Target, a bacterial HpcH/HpaI aldolase/citrate lyase domain-containing protein: MELRVNRAKQKLANGEIVTIVSGITHPDDIDAVGPLGFDGIWLEGEHGATDASDLGNLTRACDIWGMTSVARINLNEQGLIYRTLDRGAQAIVVPHVNNAAEARNVVEGGKFTPKGKRGMFTSRQGLGVSNYFDSANDQPDVNSSHRGHHRMGKLR

Starting design, an 87-residue minibinder: EEEEEEDEEEEDEAEERFKARLKELGLDEEVREFILKMFKGLRRFARRRRPLSIMFILPEKDPDSPRLRILRADMRGPVTFYDDEIN

Modelled complex:
């Protein structure tokens, strides 16, 4: 069995626009929008209430509909990074990454040896997946925000 | 009945602004029609709920830039587009 497709990543690699719904906090609402054709769901943990206790069911609902779960966390902290991925997020957004060292810290938290320091554990996304620790390292995870803070109220 | 008519008029105006904004992005007509259908579905779902939004992640055209361009459309009330960039 292979890893679940990361739809948003696949479309970006093909030069296609990605559409993601934000503001959802309950898996029932993911089911309600699932038929609409969006590529992903934004799970807000920096400026919203989503945390590790919520992620399991939210990411399950995303998986059911083939949508990428994109989880924003509030700290560039390796434990939070891999815990978020272990709860089933296919993508993670780490705030305030402003230099190479901070970017390496994200990679170290998100990738298994030898590419990083993520704890070697077969989480839900890895169940039944041959070569999980290798294949998980080959799927791109999430970018970070730079300086921009994901500002949402200003037009240029 | 009057309330429904006013709501439909506001929805038409928001839809037209959304269509115009999609054209400004340079997307193919087929892609725009698909996104518009998703917008209508999401907006109907969000009418009585917390504000939802659509985030668009645009492919980076500058290979030397790690940035992703994000465009956001809020779904409650008048539709408003925001343009921001992230890395």
């Amino acid at each position: 069995m292979e890893l679940r497709v990361n739809r948003a990543k696949q479309k970006l690699a093909n030069g296609e626009i990605v559409t993601i719904v934000s503001g959802i906090t309950h898996p029932d609402d993911i089911d309600a929008v699932g038929p609409l054709g969006f590529d992903g769901i934004w799970l807000e943990g920096e400026h919203g209430a989503t945390d590790a206790s919520d992620l399991g069911n939210l990411t399950r609902a995303c998986d059911i509909w083939g949508m990428t779960s994109v989880a924003r966390i509030n700290l560039n902290e390796q434990g939070l990074i891999y815990r978020t991925l272990d709860r089933g997020a296919q993508a993670i957004v780490v705030p305030h990454v402003n230099n190479a060292a901070e970017a390496r810290n994200v990679v170290e938290g998100g990738k298994f040896t030898p590419k990083g320091k993520r704890g070697m554990f077969t989480s839900r996304q890895g169940l039944g997946v041959s070569n999980y620790f290798d294949s998980a390292n080959d799927q791109p995870d999430v970018n970070s925000s730079h300086r921009g803070h994901h500002r949402m109220g200003k037009l240029r | 009945e009057e309330e429904e008519e006013e709501d439909e008029e506001e929805e038409d105006e928001a839809e037209e602004r959304f269509k115009a904004r999609l054209k400004e992005l340079g997307l193919d007509e087929e892609v725009r029609e698909f996104i518009l259908k998703m917008f209508k579905g999401l907006r109907r779902f969000a009418r009585r709920r917390r504000p939802l939004s659509i985030m668009f992640i645009l492919p980076e055209k500058d290979p030397d830039s790690p940035r992703l361009r994000i465009l956001r459309a809020d779904m409650r009330g008048p539709v408003t587009f925001y343009d921001d960039e992230i890395n």

The site centers on the target strand running from Val18 to Ser22, which pairs with the binder's strand 1 through backbone hydrogen bonds from Ser53, Met55 and Ile57. Alongside it, the binder's helix 2 lays Met38, Leu42 and Phe45 over a largely nonpolar surface that includes target Val21, Val33, Leu36 and Phe38. All complexes here are computer models, so every binding outcome is a prediction and not a measurement.

The first candidate makes two loop changes, L52G and D84E, and predicted binding stays about the same. Binder Leu52 covers target Gly23 and Ile24, whereas glycine only grazes Ser22. The longer Glu84 gains a hydrogen bond to target His149, and the pose shifts. Gains may offset losses, but neither change is kept.

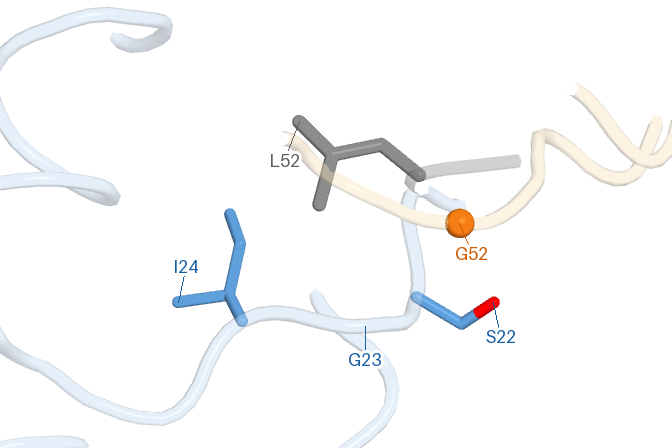
L52G near target Ser22, Gly23 and Ile24, with the old side chain in gray, the new in orange and target residues in blue. Dashes in these pictures mark polar contacts in a single prediction; only those that persist from model to model count as bonds in the text.

Next come T80V and F81E in strand 3, and the calculation favors the pair. Neither position holds a steady target contact before or after. Elsewhere, binder Val31 and Phe34 settle against target Ile17, Phe34 also reaches Thr19, and binder Met38 leaves target Leu36. The benefit is presumably indirect and cannot be assigned to either change alone. Both are carried forward.

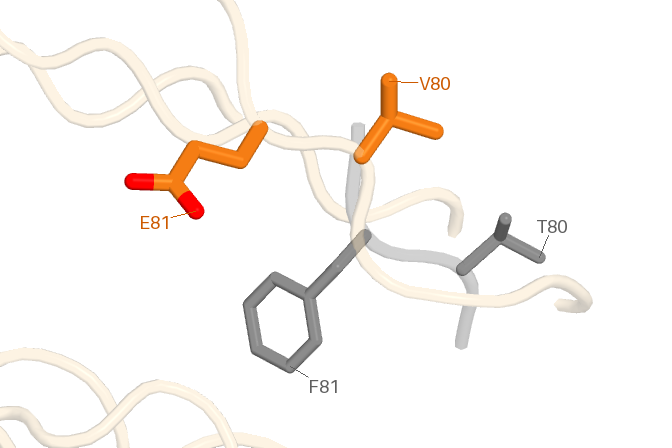
T80V and F81E, with the old binder laid onto the new pose and no target residue close enough to draw.

P78N, also in strand 3, outperforms the best design so far in silico and is kept. Neither residue makes lasting contact with the target, though binder Arg72 gains a hydrogen bond to target Ser22 and binder Phe56 loses target Ile17. Asparagine supplies the backbone NH that proline lacks, which may suit the strand better.

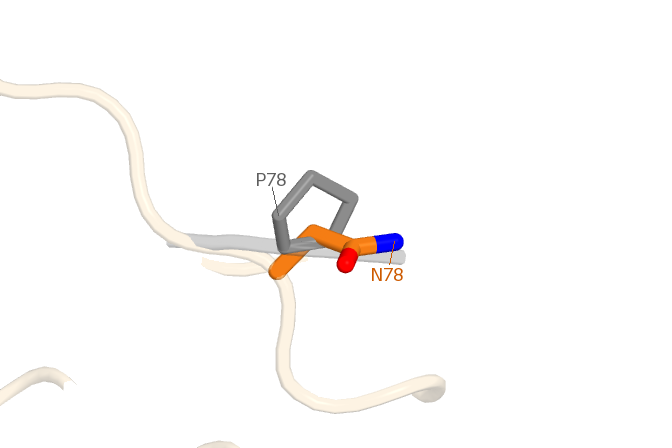
P78N, with no target residue close enough to draw.

With F34W in helix 2 and R72H in strand 2, the modelled interface is no better or worse. Tryptophan covers target Ile17 and Thr19 just as phenylalanine does, so the larger ring finds no new partner. Histidine gives up the hydrogen bond to target Ser22. The pair is set aside.

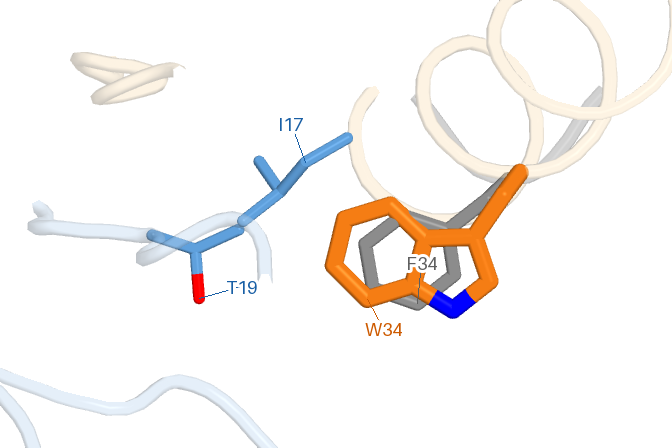
F34W beside target Ile17 and Thr19.

I57V shortens a strand 1 side chain, is expected to leave affinity about level, and is not adopted. Valine loses side-chain contact with target Val18 but retains the backbone hydrogen bond to it and still reaches Leu12. Both residues are β-branched and well suited to a strand.

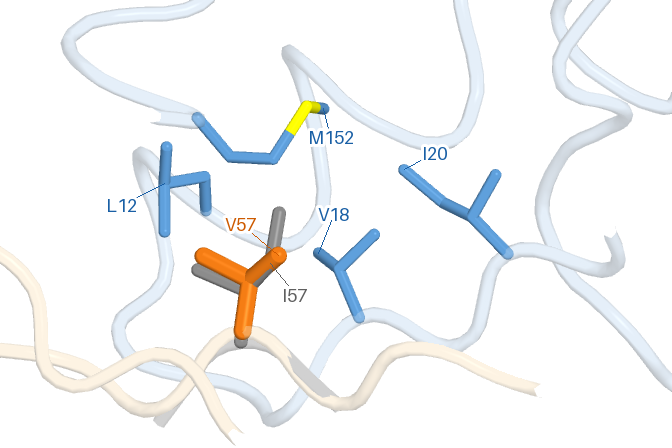
I57V among target Leu12, Val18, Ile20 and Met152.

The candidate combining G41K and F45G in helix 2 has stronger predicted binding. Gly41 only brushes target Leu36, while lysine hydrogen-bonds to its backbone. Phe45 rests against that same leucine, and glycine leaves just a light touch on it and Ala32. The pose shifts, bringing binder Arg50 against target Asp29 and binder Ile86 against target Trp42. Removing the ring may make room for this arrangement, but the changes are not tested separately. Both join the best design so far.

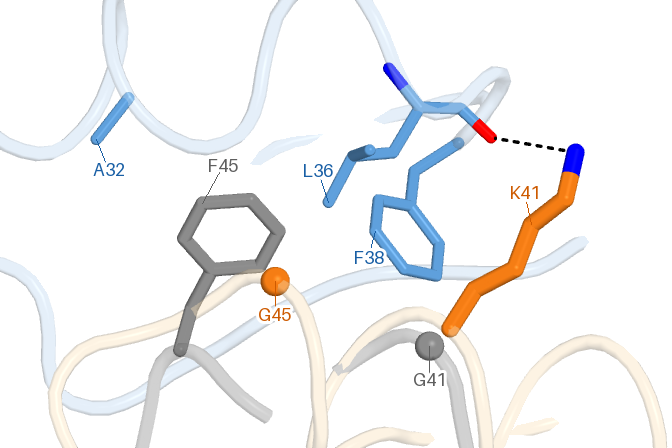
G41K and F45G near target Ala32, Leu36 and Phe38.

M55L, in the middle of strand 1, makes no real difference in silico. The backbone hydrogen bond to target Ile20 survives, but the shorter, branched leucine no longer reaches target Trp42, suggesting that this side-chain contact is dispensable. Methionine stays.

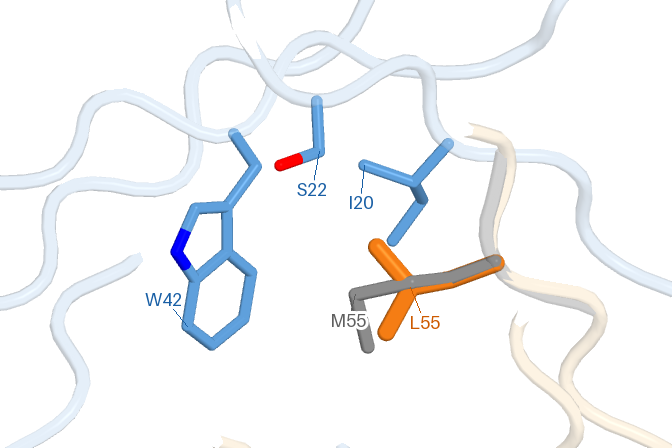
M55L with target Ile20, Ser22 and Trp42.

I57V returns with E85L in the C-terminal loop, and the calculation shows no preference. Val57 keeps its backbone bond to target Val18 while losing the side-chain contacts with Leu12, Val18 and Met152 that isoleucine now makes. Leu85 trades glutamate's hydrogen bond to target His96 and contact with Ser145 for nonpolar contact with Trp42 and Val93. Neither change is retained.

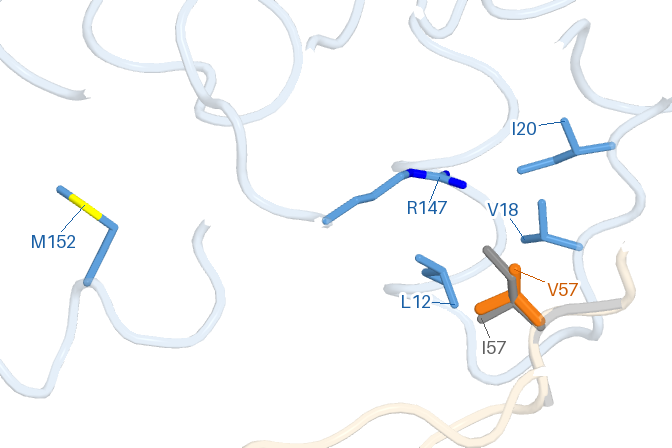
I57V surrounded by target Leu12, Val18, Ile20, Arg147 and Met152.

R72E in strand 2 and Y82F in a loop together leave predicted binding much as it is. Binder Arg72 now only skims target Ser22, as does glutamate, and position 82 has no steady partner with or without its hydroxyl. The pose shifts and binder Ile86 loses target Trp42 and Arg72. The pair is dropped.

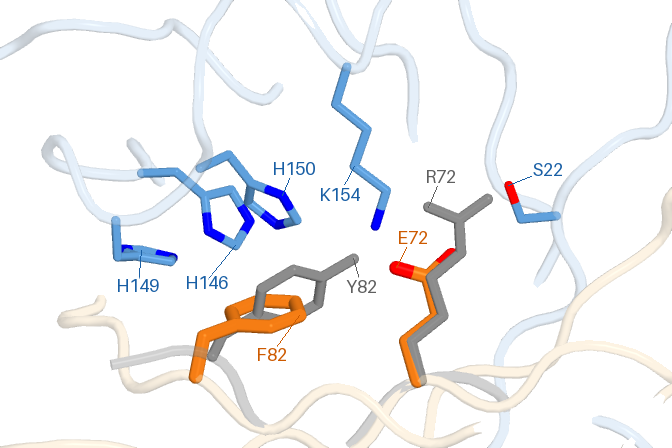
R72E and Y82F, with target Ser22, His146, His149, His150 and Lys154.

A candidate with F34I in helix 2 and I57M in strand 1 performs on a par in silico and is not taken up. Ile34 meets target Ile17 as the ring does. Met57 preserves the contacts with target Leu12, Val18 and Met152, along with the backbone bond. Both positions appear to accept nonpolar side chains of different shapes.

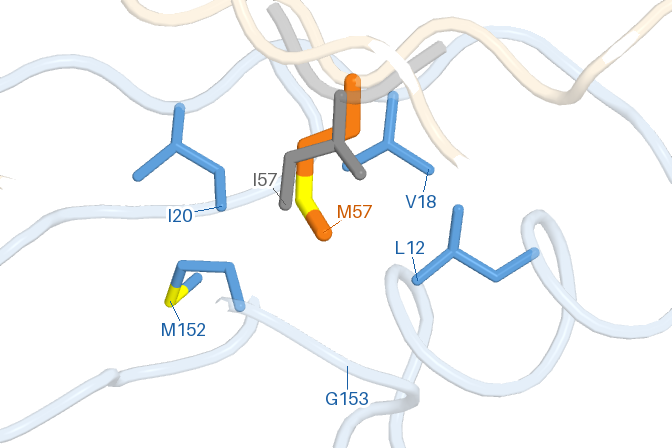
I57M near target Leu12, Val18, Ile20, Met152 and Gly153.

I57V is tried alone in the current pose, and again no shift in affinity is expected. Valine withdraws from the side chains of target Leu12, Val18 and Met152 but holds the backbone bond, while binder Met55 gains contact with target Ile20. Strand pairing may matter more here than filling the space. Isoleucine remains.

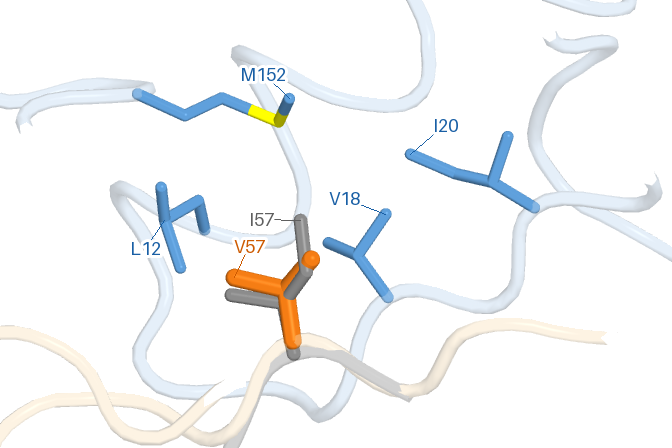
I57V beside target Leu12, Val18, Ile20 and Met152.

The loop changes R50S and L68Q neither improve nor worsen the modelled interface. Serine is short and uncharged, so the salt bridge from binder Arg50 to target Asp29 disappears. Gln68 hydrogen-bonds to the backbone of target Met152, which leucine hardly reaches. One polar contact may compensate for the other, and neither change is kept.

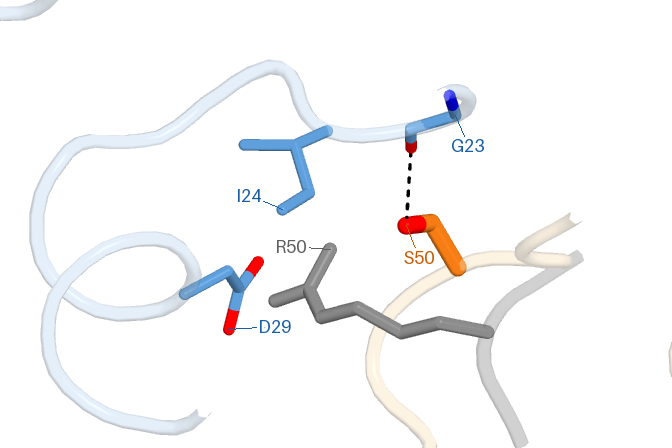
R50S near target Gly23, Ile24 and Asp29.

For A46Q and L68M, also in loops, predicted binding holds steady. Gln46 loses alanine's faint contact with target Val33, while the flexible Met68 lies against target Met152. The added nonpolar contact brings no net gain in this pairing, which is set aside.

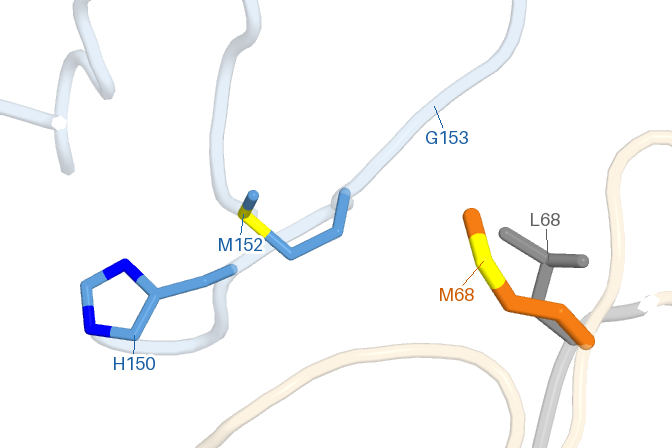
L68M alongside target His150, Met152 and Gly153.

S53V and P59R alter the two ends of strand 1, with a neutral result in the calculation. Val53 keeps the backbone bond to target Ser22 and replaces the side-chain hydrogen bond with packing. Arg59, in the adjoining loop, exchanges proline's contacts with target Gly15, Glu16 and Ile17 for a hydrogen bond to the backbone of Leu12. These trades are not carried forward.

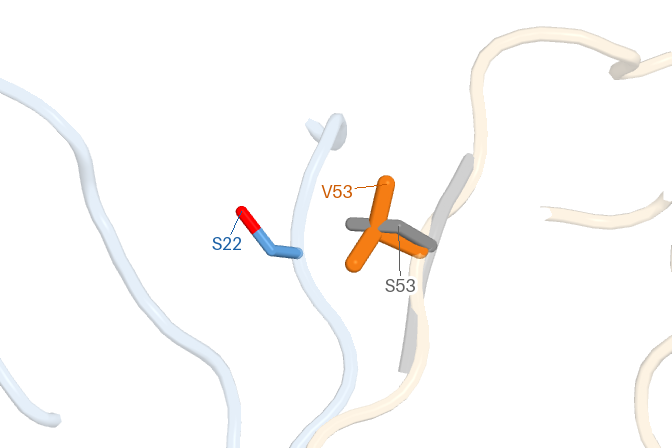
S53V next to target Ser22.

R67Y, a loop change, roughly matches the best design so far in silico without replacing it. Arginine only just reaches target Gly148 and Arg151, whereas tyrosine rests against His146 and Arg151. An aromatic ring is a plausible partner for both, but binder Ile86 loses its backbone hydrogen bond to target Arg72, perhaps cancelling any gain.

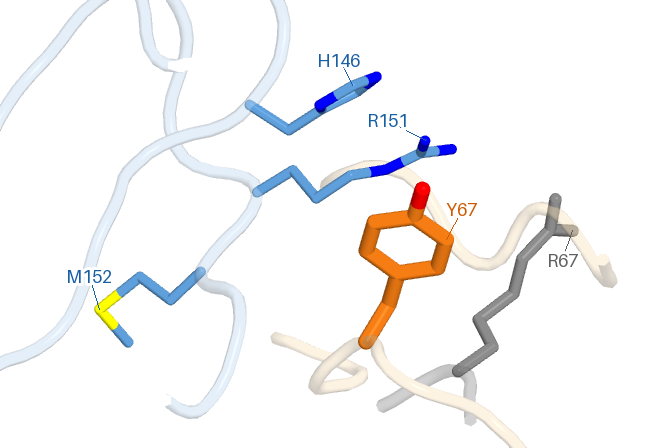
R67Y near target His146, Arg151 and Met152, with the old binder laid onto the new pose.

M38E puts a charge in helix 2, and affinity is expected to stay similar. Glutamate keeps contact with target Thr19 but loses target Phe38. Binder Lys41 now lies against target Leu36 and Phe38, so its long aliphatic stem may cover for the missing methionine. The change is not kept.

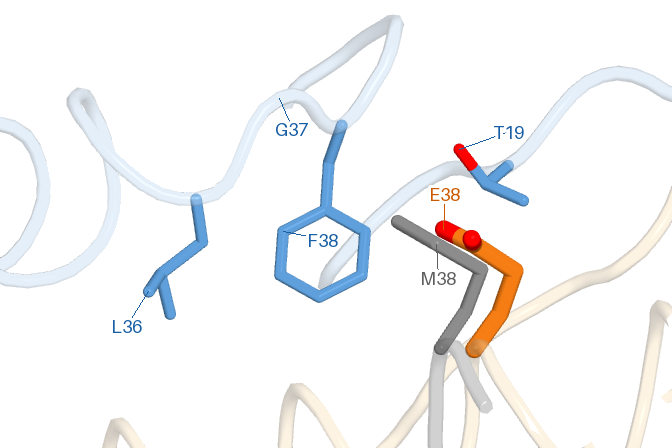
M38E with target Thr19, Leu36, Gly37 and Phe38.

D83E lengthens an acidic loop residue, and the calculation is indifferent. A glancing contact with target His150 becomes one with Arg151, without a salt bridge. The pose shifts and binder Ile86 parts from target Trp42 and Arg72. Aspartate stays.

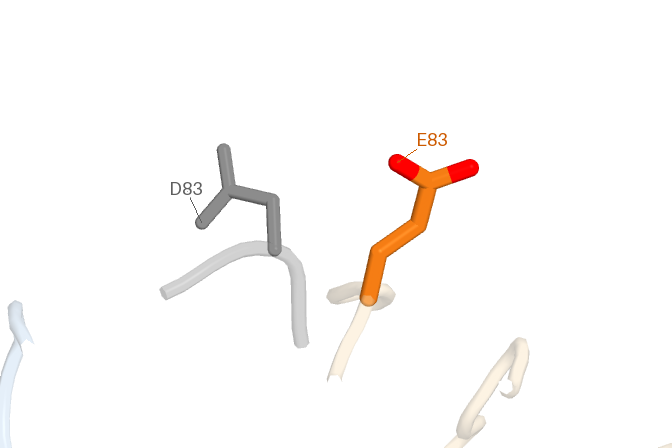
D83E, with the old binder laid onto the new pose and no target residue close enough to draw.

E60G in a loop and R72K in strand 2 give essentially unchanged predicted binding and are not adopted. Position 60 has no steady target contact either way, and lysine skims target Ser22 as arginine does. The salt bridge from binder Arg50 to target Asp29 and the side-chain bond from binder Ser53 to target Ser22 both lapse, for no reason evident in the local contacts.

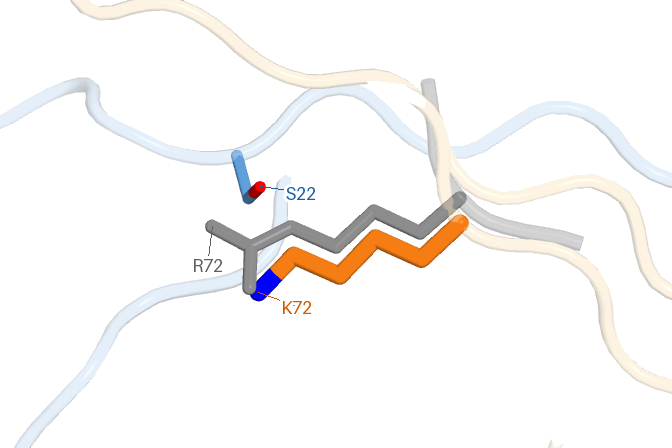
R72K near target Ser22.

The best design overall carries G41K, F45G, P78N, T80V and F81E. Its predicted binding is far stronger than that of the start, and its interface is modelled with confidence.

Final design: EEEEEEDEEEEDEAEERFKARLKELGLDEEVREFILKMFKKLRRGARRRRPLSIMFILPEKDPDSPRLRILRADMRGNVVEYDDEIN

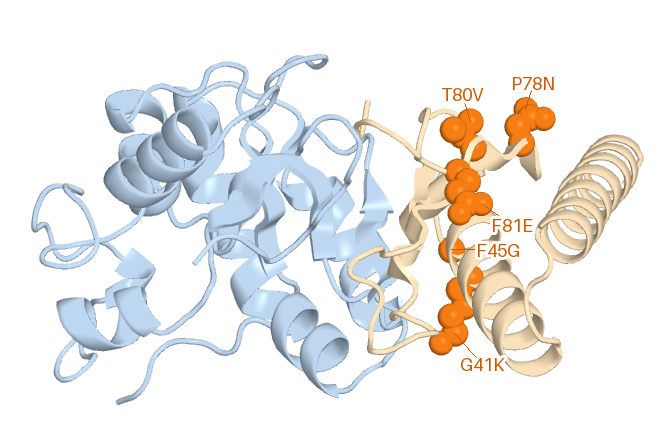
The whole final complex, with the target in pale blue, the binder in pale orange and side chains that differ from the start as orange spheres.

The predictions favor a binder that pairs a strand with the target, joining the backbones of binder residues 53, 55 and 57 to target Ser22, Ile20 and Val18. These bonds persist through every substitution tried there. Serine or valine serves at 53, methionine or leucine at 55, and isoleucine, valine or methionine at 57. Around the strand, the models place nonpolar binder side chains at 31, 34 and 58 against target Ile17, at 56 against Thr19, and at 42 and 54 against Phe38. Binder Met38 adds to this cover, although glutamate is tolerated.

In helix 2, the calculation prefers lysine at 41, bonded to the backbone of target Leu36, together with glycine at 45 in place of a bulky ring. In strand 3, which makes no steady target contact at the changed positions, it prefers asparagine to proline at 78, and Val80 with Glu81 to the original pair. At the edges, binder Arg50 meets target Asp29, Glu85 meets His96 and Ile86 meets Trp42, but each contact can be lost in a candidate that fares about as well. The predictions therefore argue against restoring Pro78 or the Gly41 and Phe45 pair, and against counting on extra bulk or an added peripheral contact to strengthen binding.